Biochemist: The target is a bacterial Nudix hydrolase domain-containing protein: MVSTATAGVSGQYVTREDVIRFPDGAEATYTVVTNPDAAFVVPYFDNGDTVLVRQWRHAWDESSWEVPAGTVNLGEDALTCARRELAEETGLIATRYTSLGVVHGAAFLTGRGQLFLAEGITASDRNPETYEQDMEVLRLPFQEALQAALDGSIVHSGSVTALARAARALKRL

The starting design is a 69-residue minibinder: MSEEEIVREMEKIKEMLARGADPREVYKLAREVNREAERYVEEHGETPRIKEVMAELERVIIKLGSRAN

A model of the two together, with the target as the first chain:
Amino acid sequence: MVSTATAGVSGQYVTREDVIRFPDGAEATYTVVTNPDAAFVVPYFDNGDTVLVRQWRHAWDESSWEVPAGTVNLGEDALTCARRELAEETGLIATRYTSLGVVHGAAFLTGRGQLFLAEGITASDRNPETYEQDMEVLRLPFQEALQAALDGSIVHSGSVTALARAARALKRL
Amino acid sequence: MSEEEIVREMEKIKEMLARGADPREVYKLAREVNREAERYVEEHGETPRIKEVMAELERVIIKLGSRAN
Repeated sequence: MVSTATAGVSGQYVTREDVIRFPDGAEATYTVVTNPDAAFVVPYFDNGDTVLVRQWRHAWDESSWEVPAGTVNLGEDALTCARRELAEETGLIATRYTSLGVVHGAAFLTGRGQLFLAEGITASDRNPETYEQDMEVLRLPFQEALQAALDGSIVHSGSVTALARAARALKRL
Repeated sequence: MSEEEIVREMEKIKEMLARGADPREVYKLAREVNREAERYVEEHGETPRIKEVMAELERVIIKLGSRAN
């Protein structure tokens, strides 16, 4: 037996409460937030560099260094989103994408984080200065980005997961 | 900027951190020195000293950039 009630709507986020009755007669109430999927992309240059972007996170009242990422639009698949967000945020074009699988955020969120490693990167003429258009960008050795994920300097869970899985795929653990 | 100047700027950044300088000032300087180090590598190639300095700068930038708004 399930009952469901919408508790709020904000943009692409729909909050609901589900009451579930288990076979033993116990009941539980679950808060569920429906949100869109996101794509996360770890760019990896032939020389071993990657790129992080600096994002203001209002809910945390702080800026966060993250891998390039963005919301999957209606009708868009995650790979197309990864390509688009990499280009929009960093100006980079990559020729080879490898799936690094899926991650969820908080357990009350429905959206999937779809993770990619992007290789074969063409550097643009707008290399570090690209961040001046929309987003601050840092190019650095992948190992330094991975270290930042492992030591807690990066707190964005999708980014930490993407960097860790990229490291395994690249045999850099 | 020369290799020696870049190394001295990193030592200045370490001193500023040790004395509790404003994180926004340290972040700004770290970004500037990192850009100079990148230019140096583009023009002259990477040296062991510059590689170590850039790694230190990157760690400072990430740590302070998460806090210095």

How does it sit?

Structural biologist: Every structure and effect on binding here is computed, not measured. The binder's third helix lies across target strands, with I61 and I62 against target W65 and L138. From helix 2, Y27 and R31 reach target E136, while the binder's tail meets target R54, W56 and S63.

Biochemist: The first step swaps R31->Y and R35->F in helix 2. R31 forms a salt bridge with target E136 and hydrogen-bonds to the target's V137 backbone; R35 has no lasting contact. Plainly, does this help or harm binding?

Structural biologist: It harms predicted binding greatly, and the binder cannot be placed reliably. Losing R31's polar contacts is a plausible cause, though the swaps are not separated.

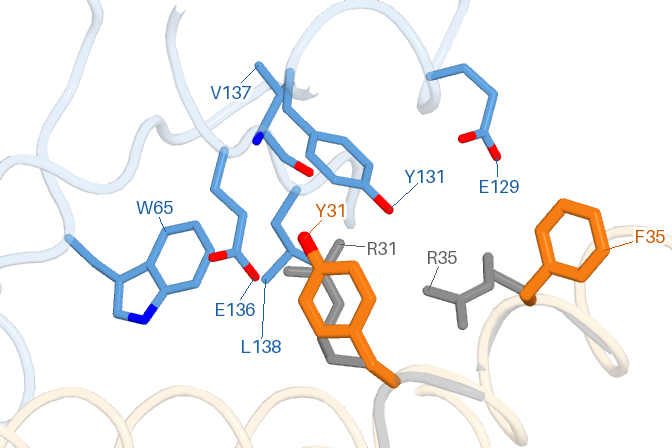
R31->Y and R35->F overlaid on the earlier pose, with old side chains gray, new ones orange and target residues, including E136 and V137, blue. Dashes in these pictures mark polar contacts in a single prediction; the text follows the consensus of the predictions, so the two can differ.

Biochemist: Binder I62 nestles against target W65, L138, A148 and S153. Does I62->E weaken the interaction?

Structural biologist: Yes, the prediction is far weaker, with no dependable pose. Burying a carboxylate in this largely nonpolar patch is probably costly.

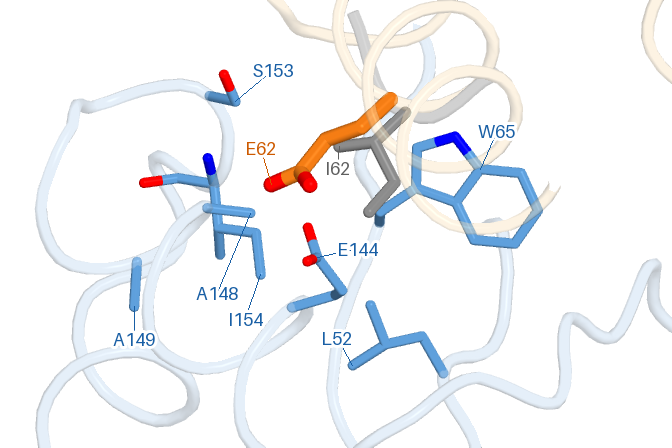
I62->E overlaid on the earlier pose, near target W65, A148 and S153.

Biochemist: E42, in helix 2, makes no consistent target contact. True or false: E42->Q makes a weaker binder.

Structural biologist: False; predicted binding barely shifts. Glutamine finds no steady partner either, so the charge seems unimportant here. The starting design remains the running best.

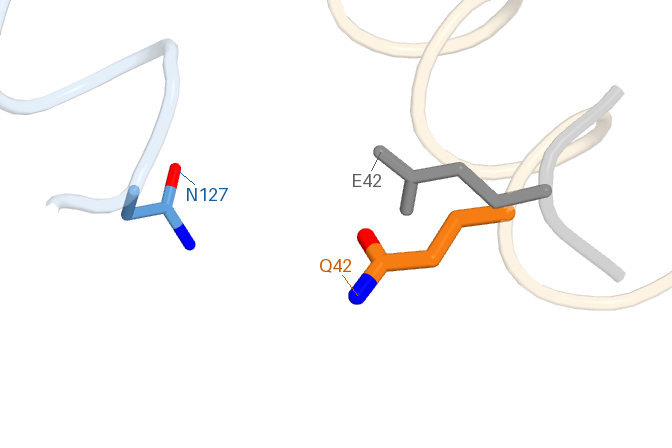
E42->Q with target N127.

Biochemist: Binder G65, in helix 3, hydrogen-bonds through its backbone to target R54. What is the net effect of G65->Y together with E42->I at that noncontacting position?

Structural biologist: A large predicted loss, leaving the placement uncertain. A tyrosine ring may not fit where glycine sits so close to the target, although E42->I could contribute.

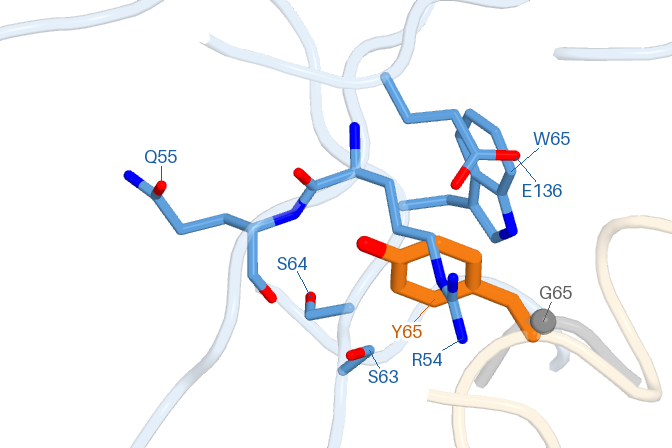
G65->Y overlaid on the earlier pose, near target R54, S63 and W65.

Biochemist: Back to binder I62, against target W65 and L138. Is binding preserved with I62->N?

Structural biologist: No, it is predicted to fall sharply, and no convincing pose emerges. Neutral asparagine fares like glutamate, which suggests the trouble goes beyond charge to the loss of isoleucine's hydrophobic packing.

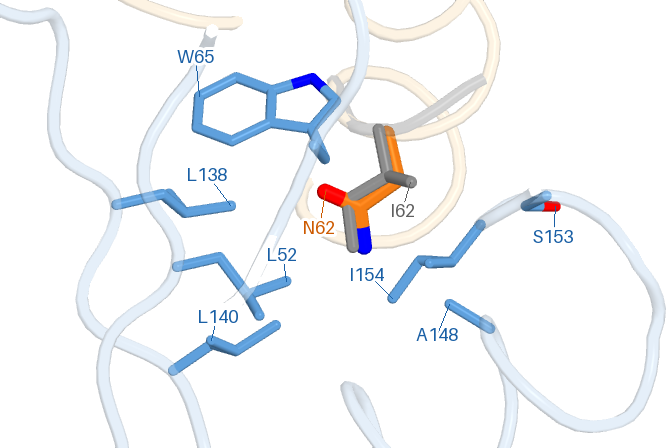
I62->N overlaid on the earlier pose, near target W65, L138 and A148.

Biochemist: S66, in helix 3, only grazes target E62, S63, W65 and S153. Does S66->P strengthen the binder's hold?

Structural biologist: Yes, predicted binding strengthens, and this becomes the running best. P66 rests on target W65 and forms a backbone-to-backbone hydrogen bond with target S63. Binder I62 gains a backbone hydrogen bond to target W65 but leaves target S153. Proline often disrupts helices, yet near this helix's end its rigidity may fix a useful backbone shape.

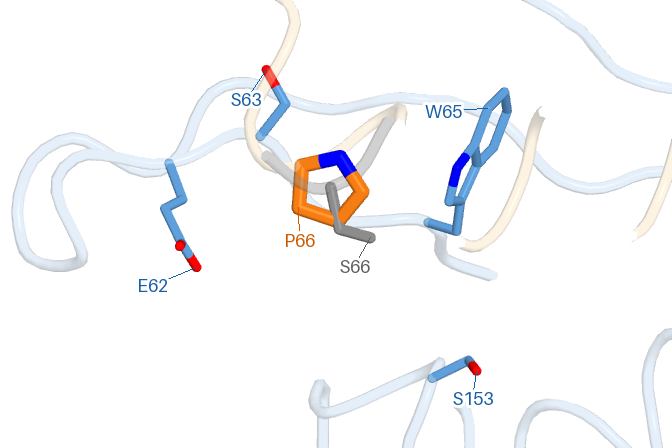
S66->P with target E62, S63, W65 and S153.

Biochemist: Binder Y27 lies against target R54, W65 and E136, hydrogen-bonding to the last; in the tail, A68's backbone bonds to target R54. Do Y27->K and A68->Q together help or harm?

Structural biologist: They harm modelled binding severely, with no trustworthy pose. Lysine probably cannot replace the ring's broad packing surface, but the tail swap may matter too.

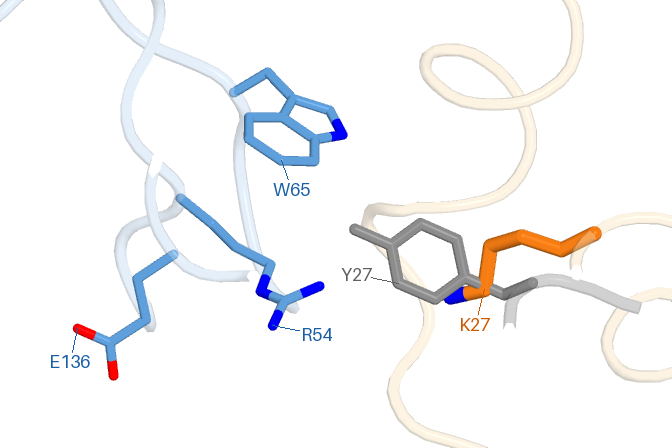
Y27->K with target R54, W65 and E136.

Biochemist: Binder P66 now engages target S63 and W65. Does P66->G weaken the interaction?

Structural biologist: Yes, the predicted interaction weakens. Glycine merely brushes target E62 and S63, and target W65 loses both its packing with binder Y27 and its hydrogen bond with binder I62. Since proline outdoes serine as well, its ring and restricted backbone probably organize this region.

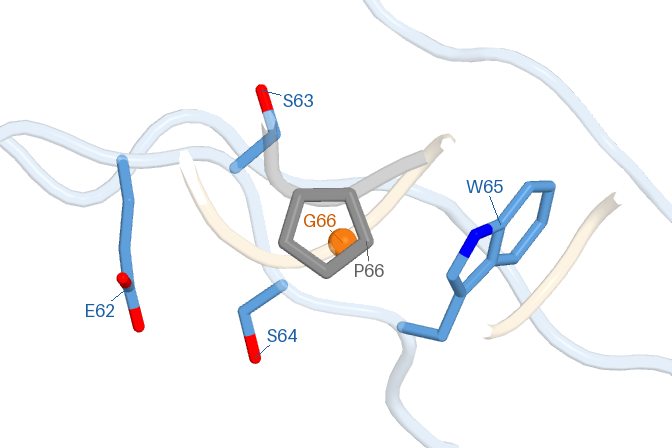
P66->G with target E62, S63, S64 and W65.

Biochemist: The binder's terminal N69 hydrogen-bonds to target R54 and S63 and leans on target W56. True or false: N69->W makes a weaker binder.

Structural biologist: True, it is predicted to be much weaker, and its position becomes unclear. Tryptophan is probably too bulky and cannot reproduce the amide's hydrogen bonding.

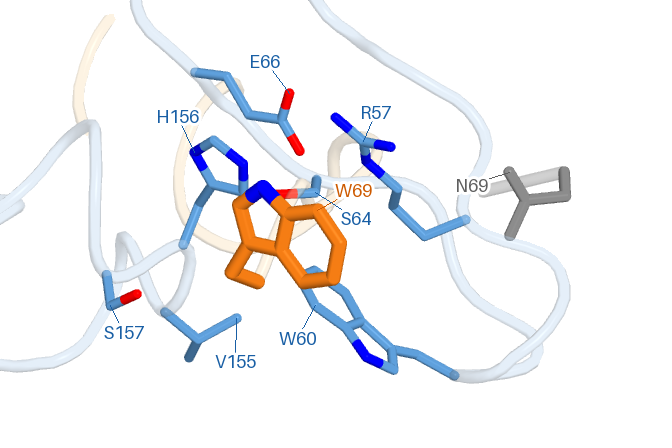
N69->W overlaid on the earlier pose, near target R57, W60 and H156.

Biochemist: Binder A68 holds target R54 through its backbone. What is the net effect of A68->L alone?

Structural biologist: A large net loss in computed binding. L68 hardly meets target R54, and binder N69 also loses its hydrogen bond to that arginine, although binder P66 gains packing on target S63. A larger side chain apparently disturbs the tail, even where the backbone makes the contact.

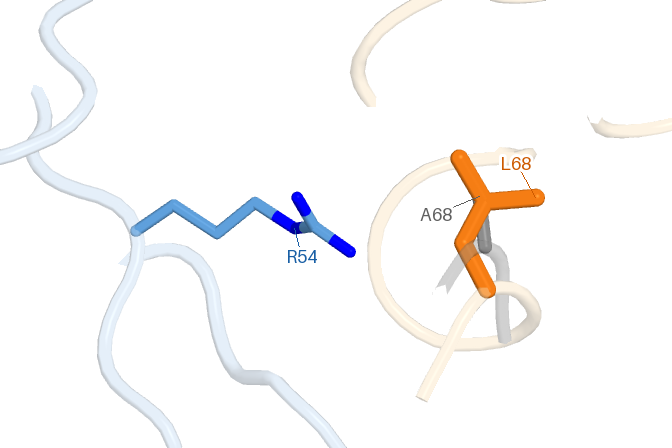
A68->L with target R54.

Biochemist: In helix 3, R59 forms a salt bridge with target E144, and I62 sits against target W65, L138 and A148. Is binding preserved with R59->M plus I62->V?

Structural biologist: No, it is expected to drop steeply, with no reliable pose. Methionine removes the charge pair and valine offers less hydrophobic bulk; either or both could be responsible.

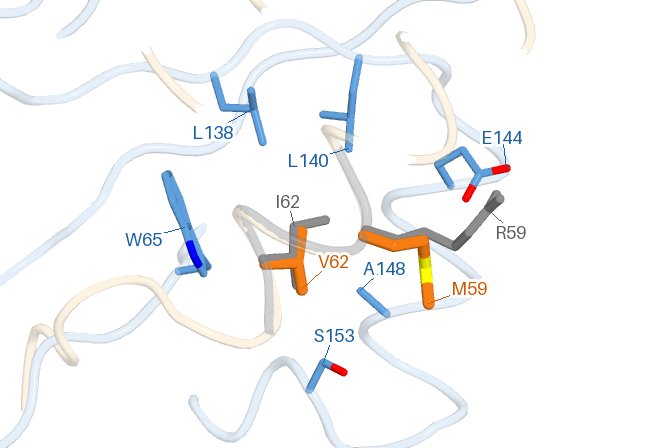
R59->M and I62->V overlaid on the earlier pose, near target W65, L138 and E144.

Biochemist: Take binder R59 and A68 again, the partners of target E144 and R54. Does R59->Y with A68->I strengthen the hold?

Structural biologist: No, predicted binding gets far weaker, and the arrangement is uncertain. Isoleucine may upset the tail as leucine seems to, so I cannot pin this on the missing salt bridge.

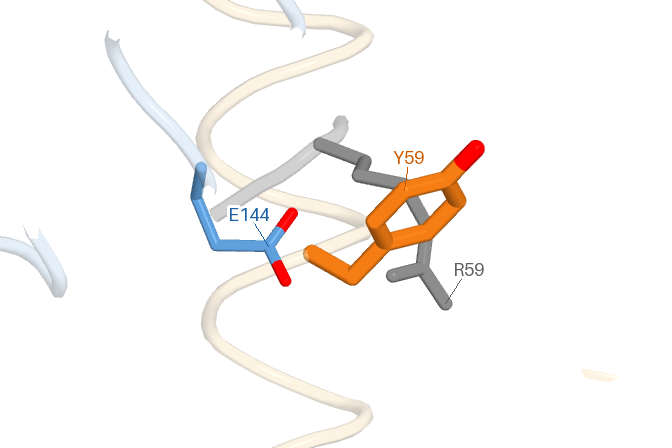
R59->Y with target E144.

Biochemist: Binder I61 presses against target W65 and L138, with a backbone hydrogen bond to that tryptophan. Does I61->F help or harm?

Structural biologist: It harms predicted binding badly, leaving no credible pose. Phenylalanine is still hydrophobic, so shape probably matters: its flat, larger ring may not fit the space isoleucine fills.

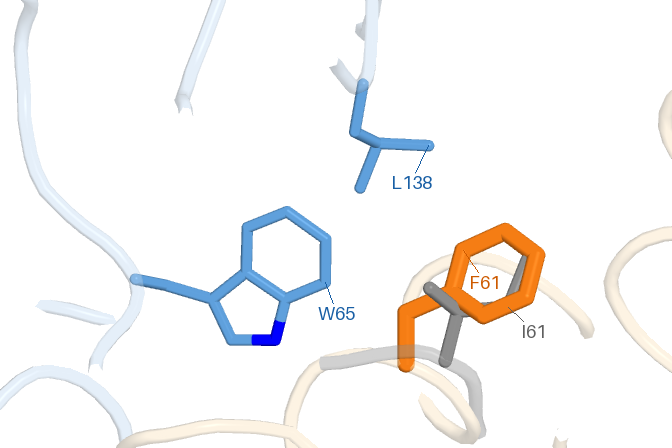
I61->F overlaid on the earlier pose, beside target W65 and L138.

Biochemist: R19, in helix 1, has no stable target contact, while E58, in helix 3, rests on target L140. Do R19->E and E58->H weaken the interaction?

Structural biologist: No, the modelled interaction tightens greatly, and both join S66->P in the running best. H58 keeps target L140 and adds packing and a hydrogen bond with target E144. Binder P66 also settles against target E62 and S63. Replacing an acid near target E144 with a hydrogen-bond partner is a plausible explanation, since binder E19 still has no steady contact, but neither swap is tested alone.

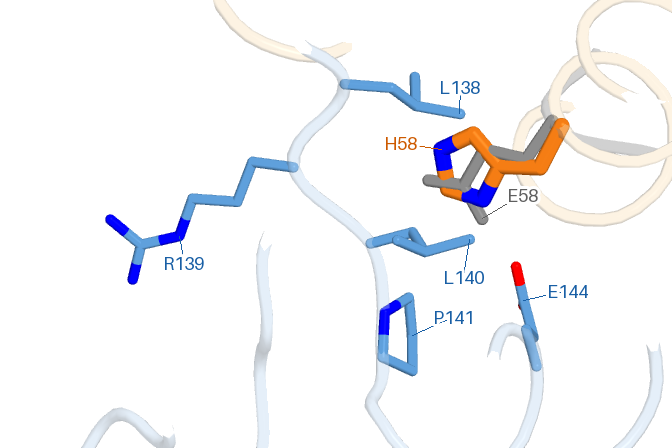
E58->H with target L140, P141 and E144.

Biochemist: Binder I61 contacts target W65 and L138, and binder G65 bonds to target R54. True or false: I61->A with G65->Q makes a weaker binder.

Structural biologist: True, far weaker in the prediction, and the pose shifts. A61 keeps its backbone bond but loses its packing, while Q65 trades target R54 for target S63. Binder R67 picks up target W56 and D61, but the binder loses R31's salt bridge, I62's backbone bond and P66's contact with target E62. Removing bulk at one spot and adding it a turn away may unseat the helix.

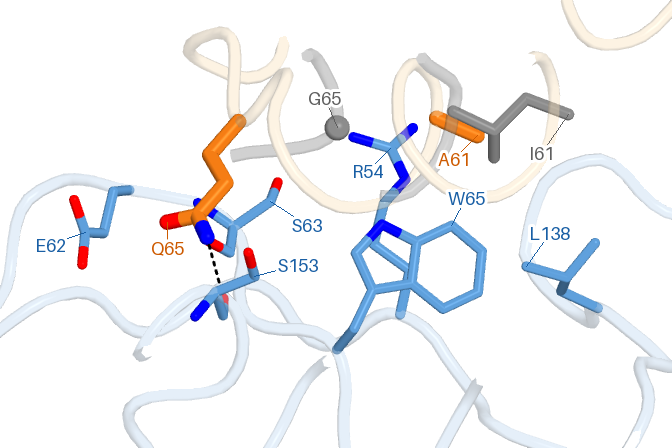
I61->A and G65->Q with target R54, S63, W65 and L138.

Biochemist: E38, in helix 2, skims target R139, while binder N69 engages target R54, W56 and S63. What is the net effect of E38->Q with N69->T?

Structural biologist: A net loss in predicted binding. Q38 still skims target R139, but T69 only grazes asparagine's former partners, and binder P66 exchanges packing on target E62 for target W65. Threonine probably lacks the reach for those hydrogen bonds, though E38->Q could play a part.

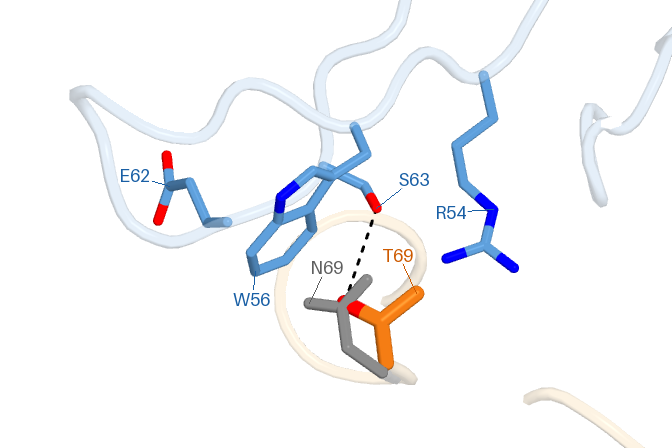
N69->T with target R54, W56, E62 and S63.

Biochemist: Which design is best overall?

Structural biologist: The one carrying R19->E, E58->H and S66->P, with a confidently modelled interface and far better predicted binding than the start: MSEEEIVREMEKIKEMLAEGADPREVYKLAREVNREAERYVEEHGETPRIKEVMAELHRVIIKLGPRAN

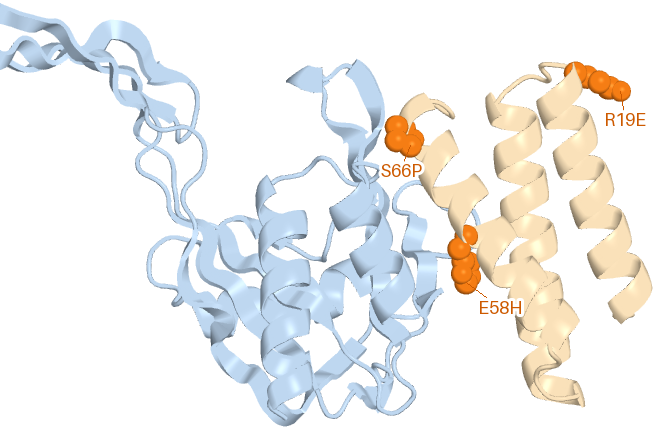
The whole final complex, with the target pale blue, the binder pale orange and side chains that differ from the start as orange spheres.

Biochemist: What does this target want from a binder?

Structural biologist: The predictions favor isoleucines at binder positions 61 and 62 against target W65 and L138, with tyrosine at 27 and arginine at 31 engaging target E136. They also favor histidine at 58 beside target L140 and E144. The evidence for 27, 31 and 58 comes only from paired swaps.

Toward the binder's end, they favor a compact shape that hydrogen-bonds to target R54 and S63: proline at 66, alanine at 68, asparagine at 69 and, again from paired swaps, glycine at 65. They argue against polar residues at 62, an aromatic ring at 61, flexible glycine at 66, and added bulk at 65, 68 or 69.